The site on segregation and condensation protein B from Actinomycetota poses a mixed chemical problem. Its helices and loops present leucines, prolines and aromatic rings, interspersed with charged side chains and exposed backbone. A binder has to cover the nonpolar surface without leaving those polar groups stranded. All structures and outcomes described here are computed, and none comes from an experiment.

Target sequence: MSGFNSPLRSQIESILLVVDQPVTPTQLARAVEAEVPTVLSVLRQISNEYIERGSGFDLRETEEGWRLYTVQRNAGVVEKFLLDGSQTKLSRAALETLAVIAYRQPATRAQVSAVRGVNVDGVMRTLQLRGLIREVDMEDAHGAHFYETTELFLELLGIDSLERLPDLAPLLPEIDAIDELY

The starting design is a helical minibinder of 73 residues: SMSAYEIVKRIVELAERRDDLDEEEEEELMRLVKEVRKNEQLGIELFVYVLEHVPEGDQKEIWRLLNEVFDEI

The two are predicted to dock like this:
Amino acid sequence: MSGFNSPLRSQIESILLVVDQPVTPTQLARAVEAEVPTVLSVLRQISNEYIERGSGFDLRETEEGWRLYTVQRNAGVVEKFLLDGSQTKLSRAALETLAVIAYRQPATRAQVSAVRGVNVDGVMRTLQLRGLIREVDMEDAHGAHFYETTELFLELLGIDSLERLPDLAPLLPEIDAIDELY
Amino acid sequence: SMSAYEIVKRIVELAERRDDLDEEEEEELMRLVKEVRKNEQLGIELFVYVLEHVPEGDQKEIWRLLNEVFDEI
């Protein structure tokens, strides 16, 4: 029996796999019907074992709780898989929409649609599902959410910050145009 | 009259050879870049062009070159 994870550990690992936010020891203790100190001991045991066995998983305590990550040494292969893993390239419509968001962010769906001249609901959902844009925790006066590009978007372009994009926003062209007239 | 595609294609071609441009090519590049700065749709087209038509391994360098060219105006 010494090589089998306890039922408690098995339950905790299952919860850690499916959560999308850090989880506290108190939340885990309630879910698995165990004492908080016992849950903490199991969490530390899991974390140390992942390190010792060279796992691809990294169980870390953050300020907001415990969460699974991939280990840093595998960041390159994970990034390559995410960028190369789609069987379908983004459509031209999706790329055009992505461009608008990249240069106008933070932008609402209505603002993006106005620039594109078409409904953008489907392509924006595709970009969200691909992880290239995300909703910002901010709303306009009508309750519409704003969108911005993600870190994965930067990886798609091969740049390390938005400042590396050429500034395509209009110059102060009224000043330049006036000078050309004179 | 050049299409939007032709304009952005030409910008990328000239930017790739930036160090080797003659005077006429330099003037052409700056003129085309000014057109992009006047027209958001050309900016979108340029962005899409790089992602669709520049080989993936070259795209980082193309963004760097374009950034430099657009900073000159």

Residues numbered up to 73 below are the binder's, and all higher numbers are the target's. Each candidate is built on the current lead, initially the starting design, and compared with it.

## Candidate 1: N39S

N39, in the loop between binder helices 2 and 3, has no stable contact with the target. According to the prediction, the N39S variant binds much better than the starting design, and it becomes the current lead.

S39 only grazes target A169, too little to explain the gain. Elsewhere, F47 picks up A102 and L51 picks up L156, while R37 lets go of L171. The smaller loop residue may let helix 3 settle more snugly.

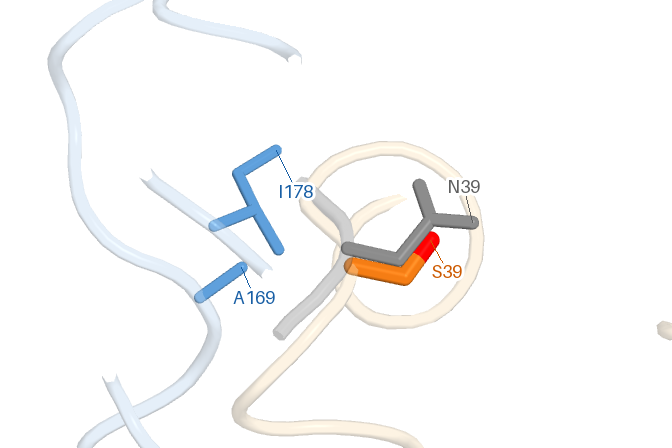
N39S near target A169 and I178, with the old side chain gray, the new one orange and the target's residues blue. Each close-up shows one of several predicted models, with close polar atoms joined by dashes; a bond that most other predictions lack is treated as absent in the text.

## Candidate 2: E35M/R37L/E52V/Q59R

On helix 2, E35 has no lasting contact, while R37 forms a salt bridge and a backbone hydrogen bond with target D167. E52 on helix 3 pairs with R92 and lies against L95, and Q59 on helix 4 brushes L156 and L157. Under this variant, interaction with the target is predicted to be strongly disfavoured.

M35 stays unengaged, L37 skims D167 through P170, and V52 scarcely reaches L95. R59 gains a hydrogen bond to the L156 backbone and rests on L157. F47 trades L98 for L157, and L66 loses P166. The lost salt bridges plausibly outweigh the gains, though neither is tested alone.

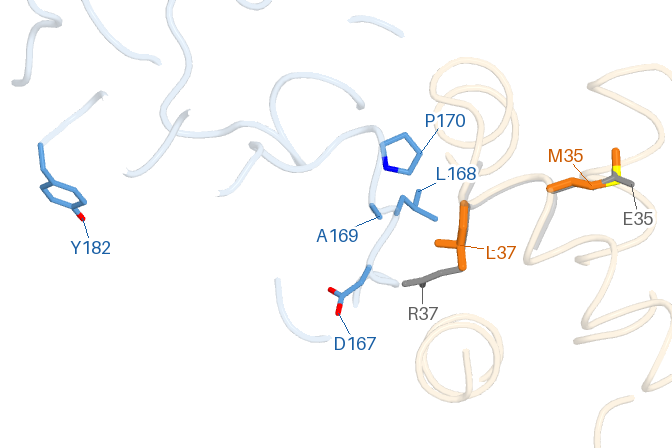
R37L and E35M with target D167, L168, A169, P170 and Y182.

## Candidate 3: E35K/K38R/E45W/V48I

E35 and K38 on helix 2 make no steady contact. On helix 3, E45 forms a salt bridge with target R92, and V48 nestles among R92, L95 and E96. After these changes, the binder is expected to bind far more loosely.

No reliable bound arrangement emerges, so there are no new contacts to read. Tryptophan gives up the charge pairing, and both it and isoleucine add bulk that may not fit near R92.

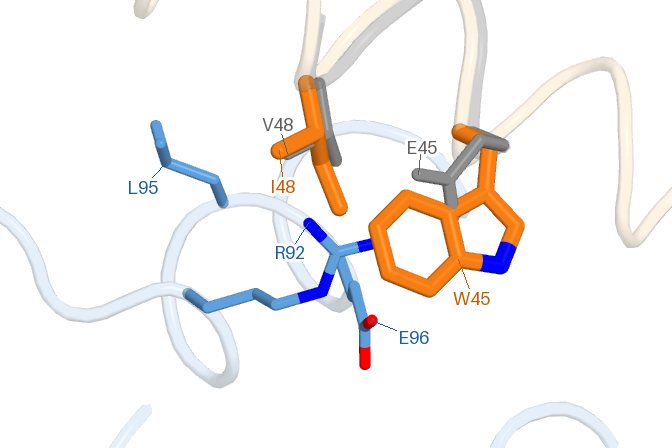
V48I and E45W beside target R92, L95 and E96, with the variant laid onto the earlier design's pose.

## Candidate 4: R37K/K38R/F47H/K60M

R37 pairs with target D167, K38 is free, and K60 on helix 4 leans on G158. F47 on helix 3 sits among L98, A99, A102, Y103 and F153. The variant's predicted affinity decreases sharply.

Its position on the target is uncertain. A polar histidine in a largely nonpolar pocket is one suspect, but the other changes may contribute.

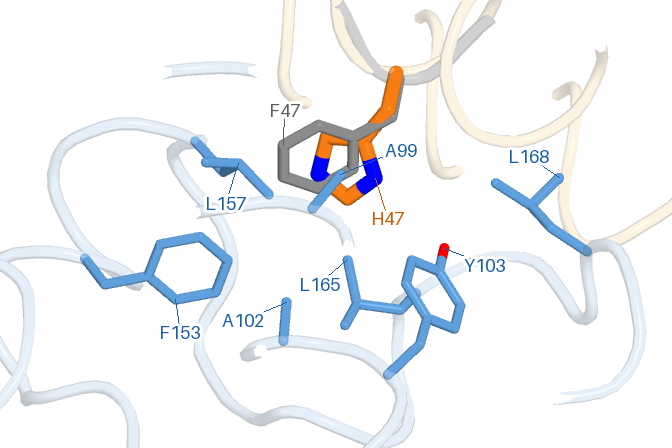
F47H overlaid on the earlier design's pose, among target residues including A99, Y103 and F153.

## Candidate 5: K34L/E40Y/I44W/Q59E

K34 on helix 2 has no regular partner, and Q59 lightly touches target L156 and L157. On helix 3, E40 forms a salt bridge with R104, and I44 lies against E96 and A99. According to the prediction, this variant binds far worse than the current lead.

No convincing complex forms. Tryptophan may be too large for the space I44 fills, and the R104 pairing is removed too, but the effects cannot be separated.

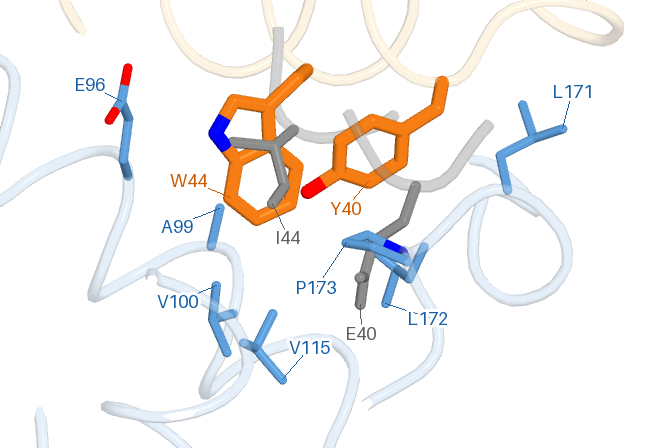
I44W and E40Y with target residues including E96, A99, V100 and L171.

## Candidate 6: I44P

This time I44, which covers target E96 and A99, changes alone. Under the I44P variant, the modelled interaction is heavily disfavoured.

The binder finds no dependable placement. Proline lacks the amide hydrogen that a helix uses for hydrogen bonding, so it probably distorts helix 3 as well as removing isoleucine's packing.

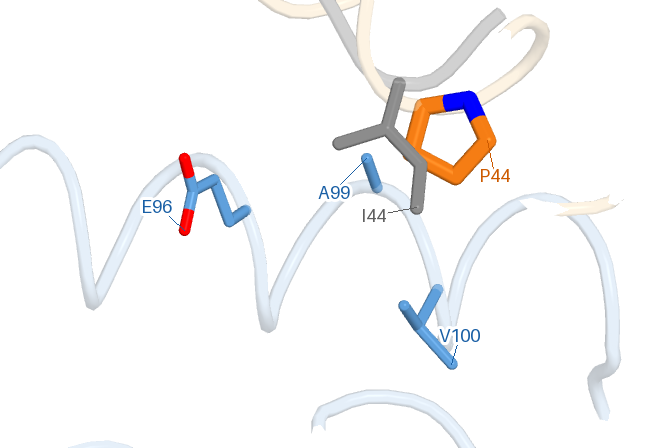
I44P beside target E96, A99 and V100.

## Candidate 7: V48I/W63A/L66M/F70L

V48 touches target R92, L95 and E96. On helix 4, W63 spreads across L157, I159, L165 and P166, L66 meets P166, and F70 covers P166 and L168. After these changes, the prediction is for much looser binding.

The binding mode is unresolved. Alanine cannot fill the space of an indole ring, and leucine is smaller than phenylalanine, so helix 4 likely loses much of its nonpolar footing.

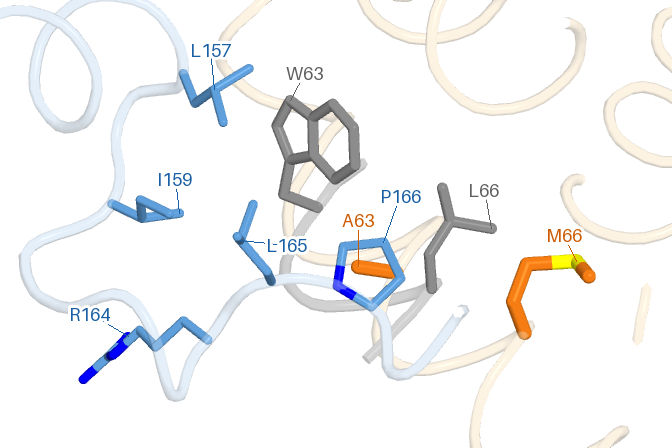
W63A and L66M with target L157, I159, R164, L165 and P166.

## Candidate 8: F47R

F47 occupies the pocket lined by target L98, A99, A102, Y103 and F153. The F47R variant's computed affinity drops steeply.

No trustworthy complex is obtained, and this single change is responsible. Arginine would bring a charge into a pocket with no acidic partner, at a likely high cost in lost hydration.

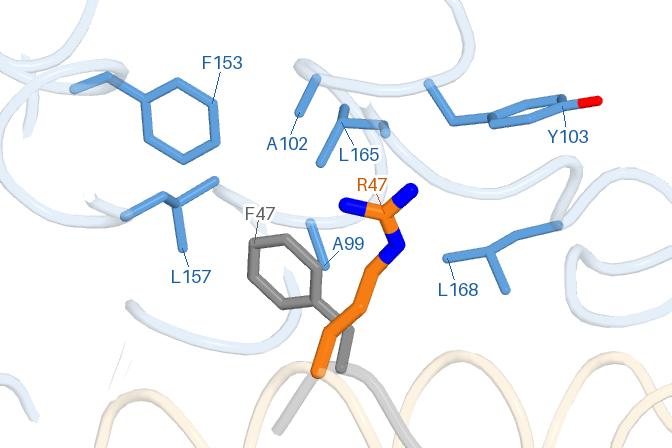
F47R among target residues including A99, A102, Y103, F153 and L157.

## Candidate 9: R37K/L46D/F47M/N67H

R37 pairs with target D167, L46 on helix 3 grazes L168, and F47 fills its pocket. N67 on helix 4 rests on R164 and hydrogen bonds to the backbone of E163, R164 and L165. According to the prediction, the variant binds much worse than the current lead.

It cannot be placed with confidence. Methionine stays nonpolar but lacks the flat ring, and aspartate puts a charge near L168. Either could matter, as could disturbing the hydrogen bonds.

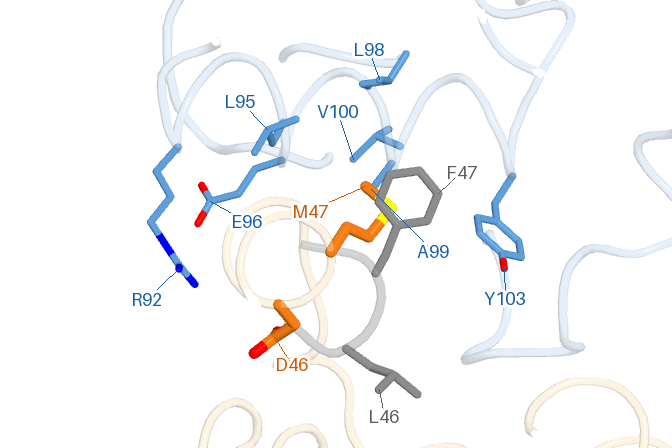
F47M and L46D superposed on the earlier design's pose, near target residues including L95, L98, A99 and Y103.

## Candidate 10: F47E/V48I/E52L/K60Q

F47 and V48 lie against the target helix bearing L95 and A99, E52 pairs with R92, and K60 touches G158. Under this variant, binding is expected to be greatly disfavoured.

Again no clear pose appears. A carboxylate in the nonpolar pocket is probably costly, and a salt bridge goes as well. V48I has appeared only alongside harsher changes, so its own effect is unknown.

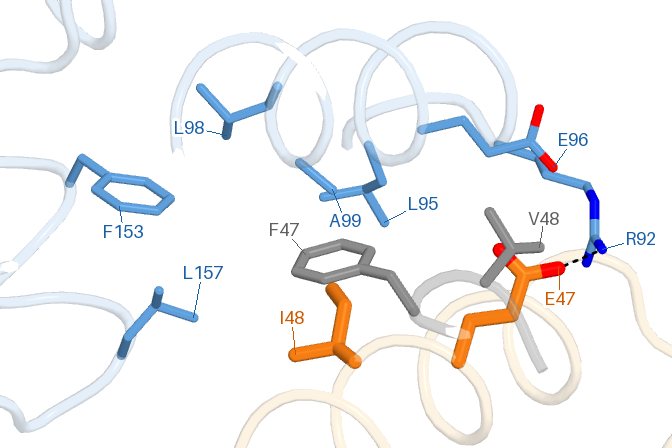
F47E and V48I with target residues including R92, L95, A99 and F153.

## Candidate 11: E40T/L51M/Q59L/N67K

E40 pairs with target R104, and L51 on helix 3 contacts L95, L156 and L157. Q59 brushes L156 and L157, while N67 hydrogen bonds to the backbone from E163 to L165. After these changes, the binder is predicted to bind tighter, and all four are carried forward in the current lead.

T40 exchanges the salt bridge for a hydrogen bond to the L171 backbone. M51 keeps the leucine's partners, L59 settles on L157, and K67 lies along R164 without the asparagine's hydrogen bonds. F47 gains L157 while leaving L98, A102 and Y103, and W63 gains a hydrogen bond to the L157 backbone. Fuller coverage of L157 may explain the improvement, but no change can be credited alone.

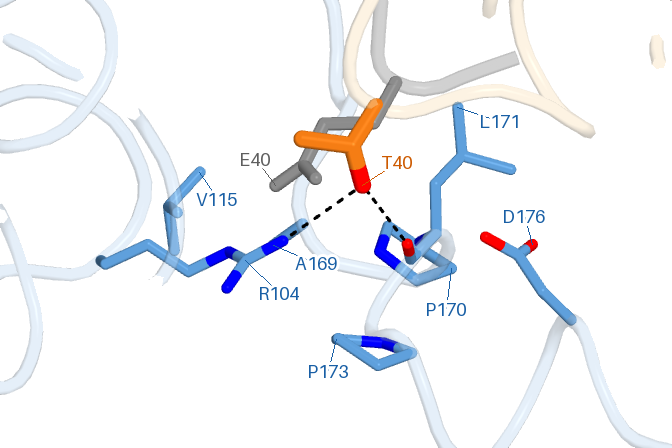
E40T with target residues including R104, P170, L171 and P173.

## Candidate 12: K38P/S39E/E45K/F47I

In the current lead, K38 grazes target L171 and D176, and S39 grazes D176. E45 pairs with R92, and F47 contacts A99, F153 and L157. The variant's modelled affinity falls by a wide margin.

With no credible pose, the causes are conjecture. K45 would face the like charge of R92, and E39 that of D176. Proline may disturb the end of helix 2, and isoleucine removes the ring at 47.

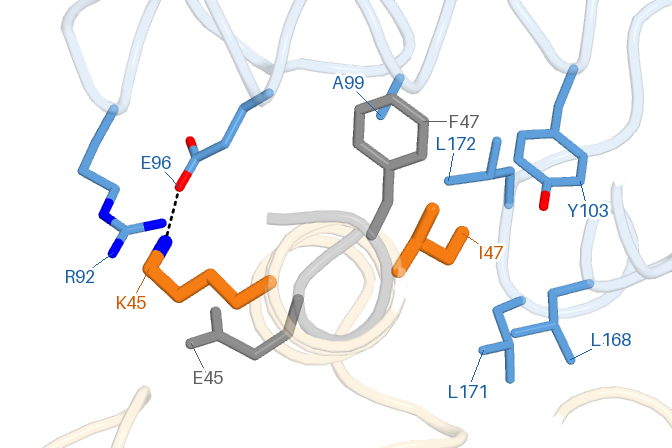
F47I and E45K with target residues including R92, E96, A99 and Y103.

## Candidate 13: R37F/E45D/F47Q/V48E

R37 now rests on target L171. E45 pairs with R92, F47 sits in its pocket, and V48 meets R92, L95 and E96. According to the prediction, this variant binds far less well than the current lead.

No settled complex results. Two nonpolar residues on the contact face of helix 3 turn polar, and E48 could also repel E96.

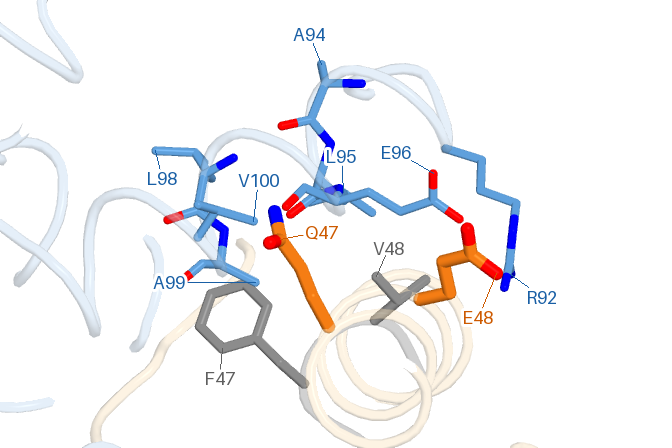
F47Q and V48E laid onto the earlier design's pose, near target residues including R92, L95, E96 and A99.

## Candidate 14: R37L/T40G/F47Y/F70Y

R37 lies on target L171, and T40 hydrogen bonds to that residue's backbone. F47 contacts A99, F153 and L157, and F70 covers P166 and L168. Under this variant, the computed interaction is markedly disfavoured.

The docking is indeterminate. Both tyrosines keep a ring but bring a hydroxyl to nonpolar surroundings, while glycine removes the threonine side chain and may loosen helix 3. Tyrosine alone cannot be blamed.

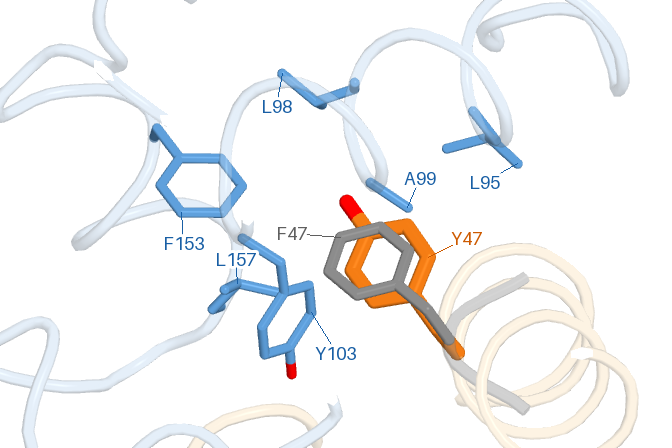
F47Y among target L95, L98, A99, Y103, F153 and L157.

## Candidate 15: R37Q/W63R/K67A/F70I

R37 touches target L171, K67 touches R164, and F70 touches P166 and L168. W63 spans L157, I159, L165 and P166 and hydrogen bonds to the L157 backbone. After these changes, the binder likely binds much more weakly, by prediction.

No pose is well supported. As in candidate 7, both aromatic residues on the contact face of helix 4 are gone, which suggests that at least one is needed.

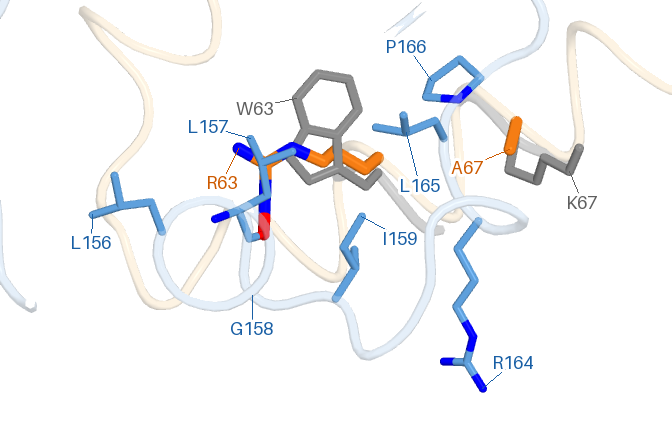
W63R and K67A with target residues including L157, I159, R164, L165 and P166.

## Candidate 16: A4P

A4, near the start of helix 1, has no persistent contact with the target. The A4P variant's predicted affinity is roughly maintained, and the current lead is kept.

P4 makes no contact either. Unlike position 44, this spot is away from the interface, and a helix's first turn generally accommodates proline.

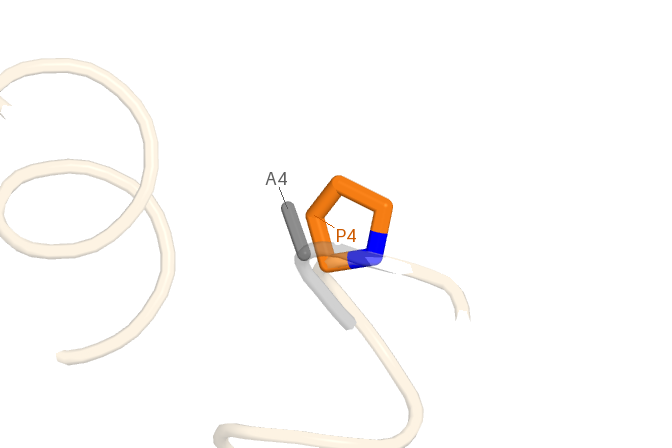
A4P, with no target residue close enough to be drawn.

## Candidate 17: K38A

K38 only skims target L171 and D176. According to the prediction, the K38A variant binds about as well as the current lead, and the change is not adopted.

A38 just reaches P170. The lysine seems to contribute little at this edge, despite the nearby aspartate.

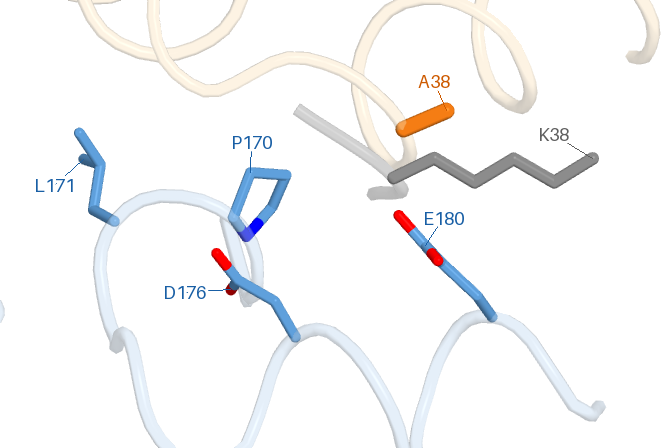
K38A near target P170, L171, D176 and E180.

## Candidate 18: F47H

F47, against target A99, F153 and L157, is now replaced by histidine alone. Under the F47H variant, interaction is predicted to be disfavoured, though less severely than in the other candidates that alter this position.

H47 stays in the pocket, keeping A99 and L157 and touching Y103, but losing F153. A flat ring seems to preserve part of the fit, while its smaller size and polarity suit the pocket less well.

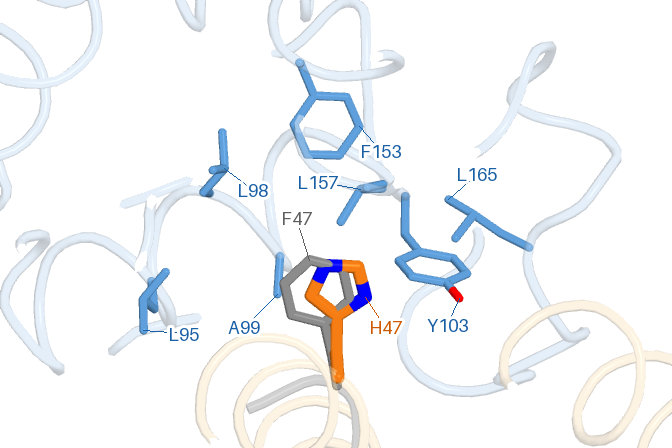
F47H with target residues including A99, Y103, F153 and L157.

## What the target wants

The best design overall is candidate 11, which carries N39S/E40T/L51M/Q59L/N67K. It has a confidently modelled interface and is predicted to bind far better than the starting design.

Final sequence: SMSAYEIVKRIVELAERRDDLDEEEEEELMRLVKEVRKSTQLGIELFVYVMEHVPEGDLKEIWRLLKEVFDEI

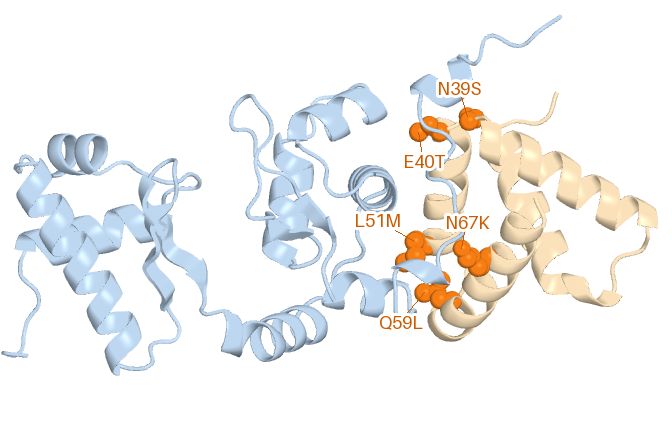
The whole final complex, with the target pale blue, the binder pale orange and the side chains that differ from the start as orange spheres.

The predictions favour a nonpolar face on binder helices 3 and 4. The clearest preference is for phenylalanine at 47, against target A99, F153 and L157. Aliphatic I44, V48 and M51 flank it, and L59 adds cover over L157. W63 and F70 lay large rings on the target loop around P166, although they are tested only in combination with other changes.

At the rim, the favoured design keeps acidic E45 and E52 facing target R92, R37 and T40 at L171, and K67 along R164. Serine is preferred to asparagine in the loop at 39, while positions 4 and 38 tolerate the single changes tried.

The predictions argue against charged or polar residues at 47 and proline at 44. Less directly, they argue against removing the rings from helix 4, adding bulk at 44 or 45, or giving up the acidic partners of R92.